# Edits to a minibinder against a Paenibacillaceae carrier domain-containing protein

The target is a carrier domain-containing protein from Paenibacillaceae.

Target sequence: MSMAAEALTGKVVDIIAGIANRPAAETSAGHSLAEDLGIDSILMLELLARLEEEFGFELEIDDLRPEKLRSVEAVVRFVREKAGS

Starting binder: HVEDLTEEEKEEGRRRALINLRLLRSLIKKAIAAEGADLEMLLKIFGAAIERFVERYGPFIPAHRELYEEVIRLYRELEAKYRRERAERGEQ

All structures and outcomes described here are computed predictions, and none has been measured in an experiment.

1. The first mutant carries Ile45Phe in the binder's second helix, where the isoleucine only grazes target Leu64. The edit is computed to be favorable, and this mutant becomes the running best. The ring lies against target Ser41, Leu45 and Leu64, and the backbones of binder Ala48 and Ala49 gain hydrogen bonds to that serine, although binder Lys30 loses contact with target Ile61. Phenylalanine probably fills space that isoleucine cannot reach.

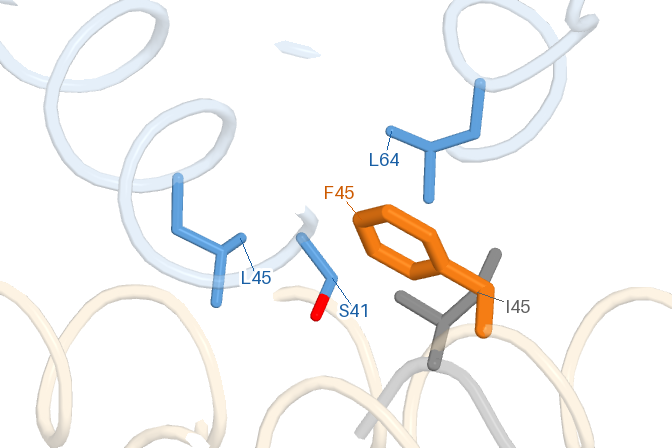
Ile45Phe, with the old side chain in gray, the new one in orange, and target Ser41, Leu45 and Leu64 in blue. In every panel, a dashed line is a polar contact in that particular model; a bond that most other predictions lack is treated as absent in the text.

2. Asn20His changes a first-helix residue that touches target Ile42 and Glu46 and hydrogen-bonds to both the backbone and side chain of the glutamate. Predicted affinity falls, so asparagine stays. Histidine keeps only the Ile42 contact. Farther along the helix, binder Leu23 and Leu27 lose contacts and Lys30 loses its salt bridge, suggesting that the ring disturbs how the helix sits.

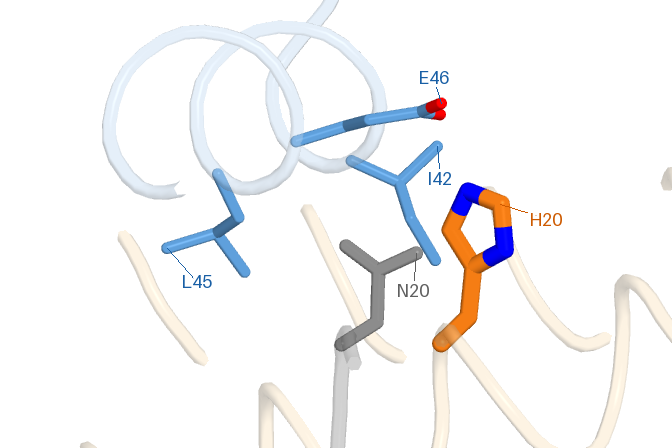
Asn20His beside target Ile42, Leu45 and Glu46.

3. Binder Lys30, also in the first helix, forms a salt bridge with target Glu58 and a hydrogen bond to the backbone of target Leu59. Lys30Ile is predicted to be severely damaging and is dropped. Isoleucine merely brushes target Ile61 and cannot replace either polar interaction, which likely accounts for the loss.

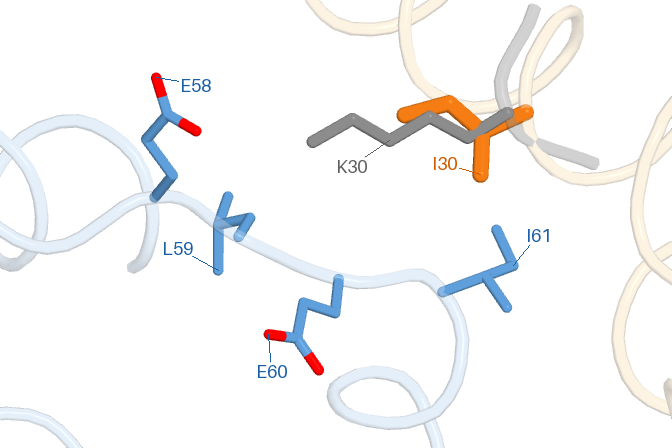
Lys30Ile with target Glu58, Leu59, Glu60 and Ile61.

4. Ala49Arg alters a second-helix residue whose backbone hydrogen-bonds to target Ser41. The predicted effect is strongly negative, and alanine is retained. The mutant cannot be placed reliably on the target, so there are no new contacts to interpret. With the backbone so near the target, there may simply be no room for arginine.

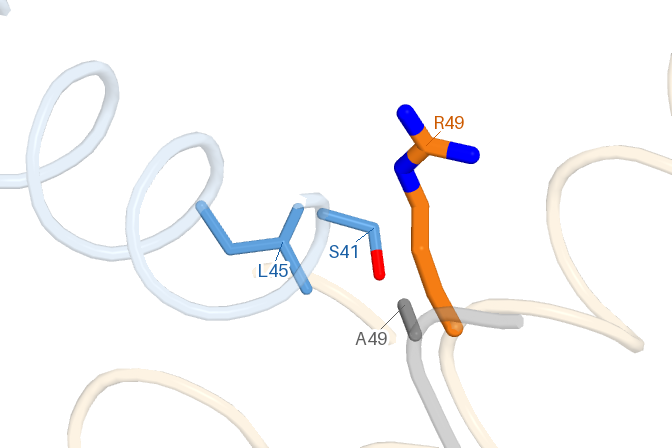
Ala49Arg near target Ser41 and Leu45.

5. Phe53Gln replaces a second-helix ring that rests against target Ile42. Predicted affinity rises, and the edit joins Ile45Phe in the running best. Glutamine touches the same isoleucine, so the contacts do not explain the gain. A flexible polar side chain may be easier to accommodate here than a ring.

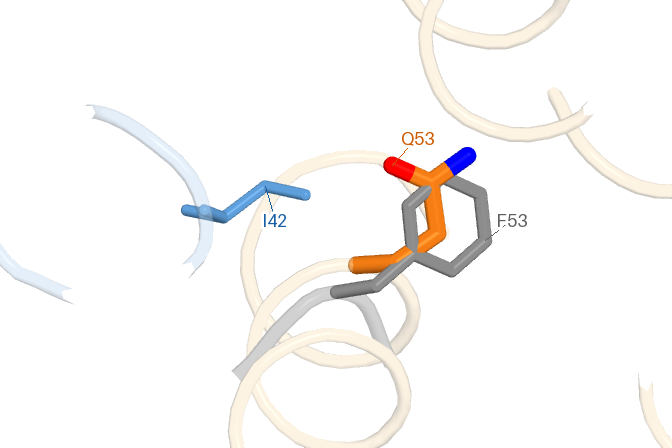
Phe53Gln next to target Ile42.

6. Asn20Asp swaps an amide for a carboxylate where the binder meets target Ile42 and Glu46. It is predicted to destabilize the complex greatly and is not kept. Aspartate touches both residues but brings its negative charge close to Glu46. Since the shape hardly changes, repulsion is the likely cause.

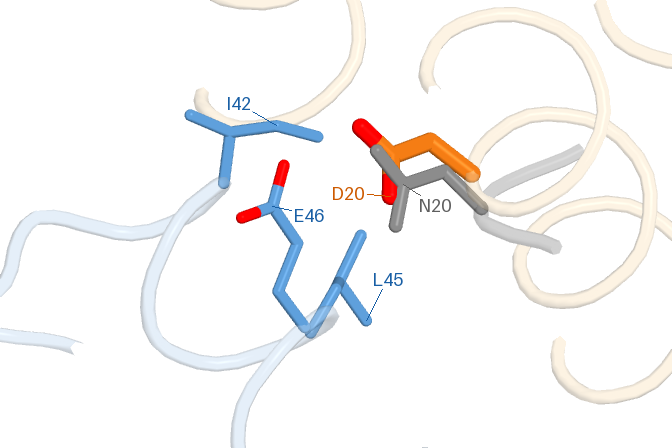
Asn20Asp with target Ile42, Leu45 and Glu46.

7. Arg16Ile replaces a first-helix arginine that forms a salt bridge with target Glu46 and also lies near the like charge of target Arg50. The edit is predicted to be tolerated, with no clear change, and the running best keeps arginine. Isoleucine rests against Glu46, and losing an attraction and a repulsion together may roughly balance out.

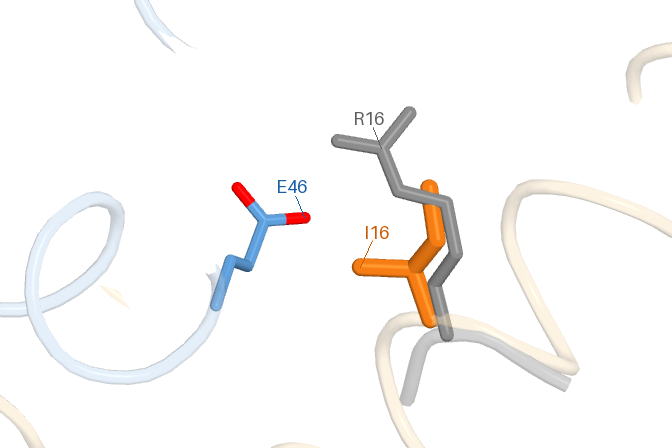
Arg16Ile beside target Glu46.

8. Ala31Leu enlarges a first-helix residue in contact with target Ile61. The edit is computed to be unfavorable, so alanine remains. Leucine still touches Ile61, but binder Leu42 no longer does. The larger side chain probably crowds its neighbor away from their shared partner.

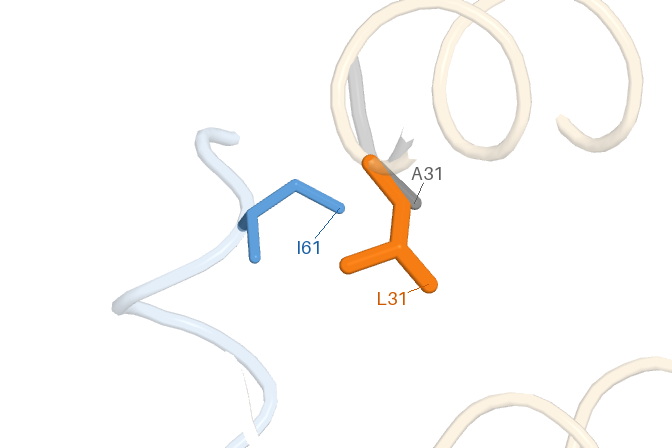
Ala31Leu beside target Ile61.

9. In the running best, binder Phe45 lies against target Ser41 and Met44. The predicted effect of Phe45His is negative, and the mutant is set aside. Histidine makes no persistent contact with the target. Aromaticity alone seems insufficient, as this ring is smaller and more polar.

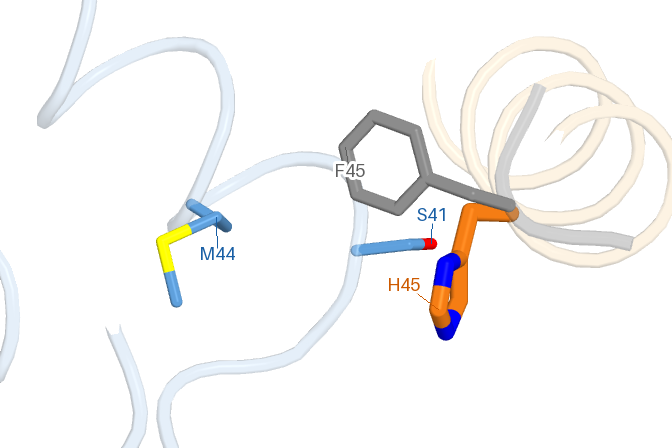
Phe45His with target Ser41 and Met44.

10. Phe45Ile puts the starting residue back in place of the ring that touches target Ser41 and Met44. Predicted affinity falls, and phenylalanine stays. Isoleucine again only skims target Leu64, while binder Leu42 loses that same partner and binder Ala49 loses its packing and hydrogen bond with target Ser41. A large hydrophobic ring appears to help seat this stretch of the second helix.

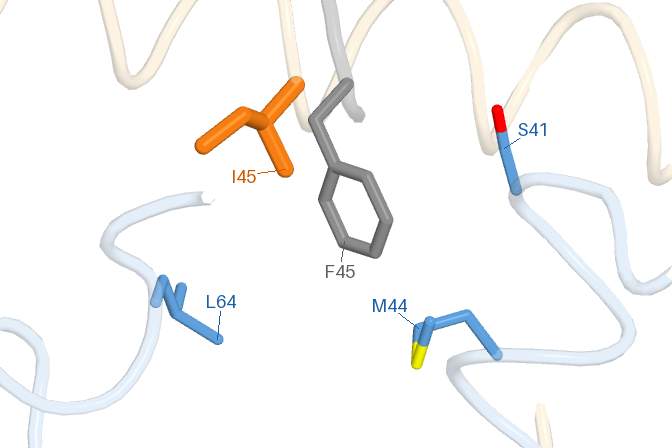
Phe45Ile with target Ser41, Met44 and Leu64.

11. Asn20Arg puts a positive charge where the binder's asparagine touches target Ile42 and Glu46. It is computed to be highly unfavorable and is discarded. Arginine does form a salt bridge with Glu46, but it leaves Ile42, and the hydrogen bonds from binder Tyr57 to target Glu46 and binder Ala48 to target Ser41 disappear. Taken with histidine and aspartate, this suggests that the site suits a compact, neutral side chain.

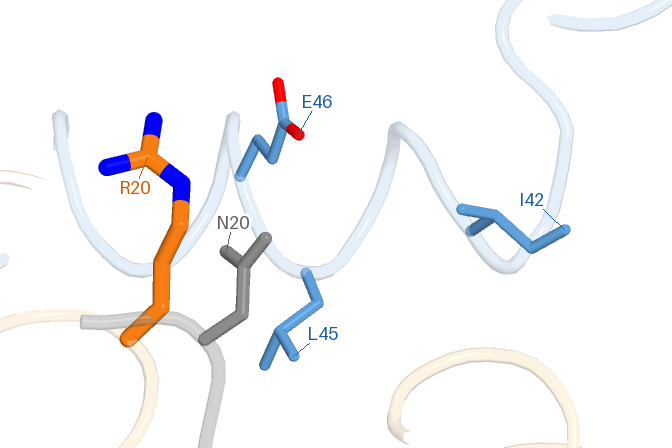
Asn20Arg near target Ile42, Leu45 and Glu46.

12. Arg52Gln changes a second-helix residue that touches target Asp40 and Ile42 and forms a salt bridge with the aspartate. The edit is predicted to stabilize the complex and enters the running best. Glutamine contacts target Asp40, Ser41 and Ile42 and hydrogen-bonds to the backbones of the latter two. Binder Ala49 gains contact with target Ile42, though it and binder Ala48 lose their hydrogen bonds to Ser41. A target helix begins here, and glutamine may cap its exposed backbone NH groups well enough to outweigh the lost interactions.

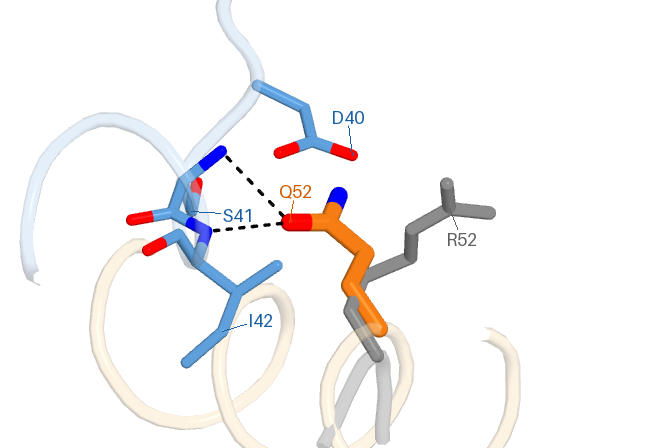
Arg52Gln with target Asp40, Ser41 and Ile42.

13. Leu27Met exchanges a first-helix leucine that sits against target Leu64. The predicted effect is about neutral, and the running best keeps leucine. Methionine reaches target Leu59 and Ile61 as well as Leu64. The cost of ordering a more flexible side chain may offset the wider contact.

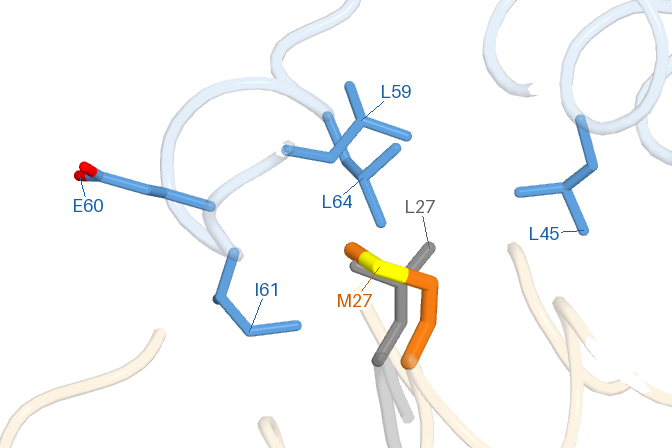
Leu27Met among target Leu45, Leu59, Glu60, Ile61 and Leu64.

14. Gln53Tyr replaces the binder glutamine whose only partner is target Ile42. It is predicted to be damaging, so glutamine stays. Tyrosine also touches Ile42, while binder Ala49 loses that contact and binder Phe46 gains one with target Ile61. Both rings tried here trail glutamine, perhaps because their bulk hinders the fit around Ile42.

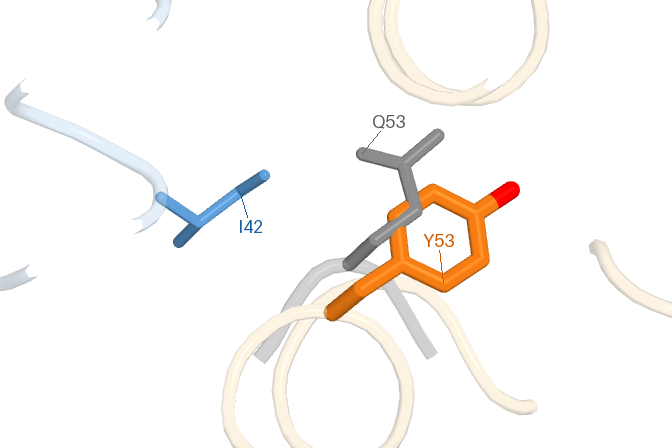
Gln53Tyr next to target Ile42.

15. Arg16Ile is tried again, now alongside binder Gln52, and again removes a salt bridge to target Glu46. This time it is predicted to be advantageous and is carried forward. Isoleucine lies against Glu46 as before, so its contacts do not explain the different result. The two backgrounds differ only by Arg52Gln, which suggests that the value of this edit depends on the rest of the interface.

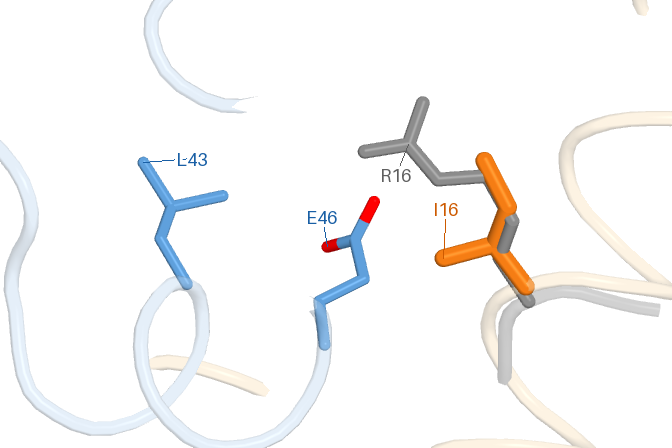
Arg16Ile with target Leu43 and Glu46.

16. Arg56Tyr changes a second-helix arginine that forms a salt bridge with target Asp40 and leans on target Leu43. The edit is predicted to destabilize the complex, and arginine is kept. Tyrosine finds no lasting partner, and binder Phe45 loses target Leu64, although binder Asn20 gains target Leu45. Losing the arginine's charge pairing and packing is the likely cost.

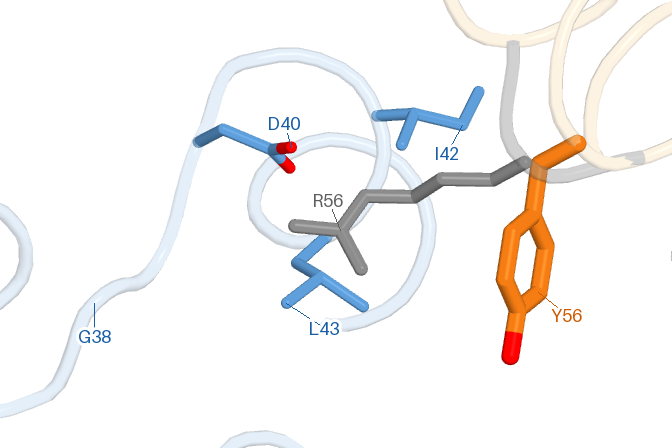
Arg56Tyr near target Gly38, Asp40, Ile42 and Leu43.

The best design overall is mutant 15, which carries Arg16Ile, Ile45Phe, Arg52Gln and Phe53Gln. It is computed to be far more favorable than the starting binder, and its interface is predicted with confidence.

Final binder: HVEDLTEEEKEEGRRIALINLRLLRSLIKKAIAAEGADLEMLLKFFGAAIEQQVERYGPFIPAHRELYEEVIRLYRELEAKYRRERAERGEQ

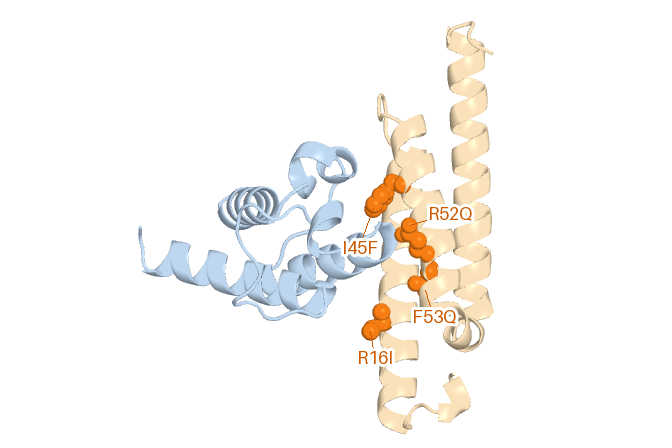
The final complex, with the target in pale blue, the binder in pale orange and the side chains that differ from the start as orange spheres.

Against this target, the predictions favor two helices that cover a hydrophobic surface including target Met44, Leu45, Leu48, Leu59, Ile61 and Leu64. Binder Leu23, Leu24, Leu27, Ala31, Leu42, Phe45 and Phe46 supply that cover. Binder position 45 does best with a large hydrophobic ring, position 27 accepts leucine or methionine, and positions 31 and 49 favor alanine over the larger residues tried.

Around this core, the predictions favor neutral amides at binder positions 20, 52 and 53, all touching target Ile42, with Gln52 also bonding to the target backbone. Positive charge is favored at binder Lys30 and Arg56, opposite target Glu58 and Asp40 respectively. Target Glu46 is met by a hydrogen bond from binder Tyr57 and by packing from binder Ile16, which is preferred to arginine once Gln52 is present.

On the binder, the predictions argue against charge or bulk at position 20, isoleucine or histidine at 45, aromatic rings at 53, and giving up the salt bridges at 30 and 56. They also caution against matching every target acid with an arginine, since those at binder positions 16, 20 and 52 all form salt bridges, yet a neutral residue is ultimately favored at each.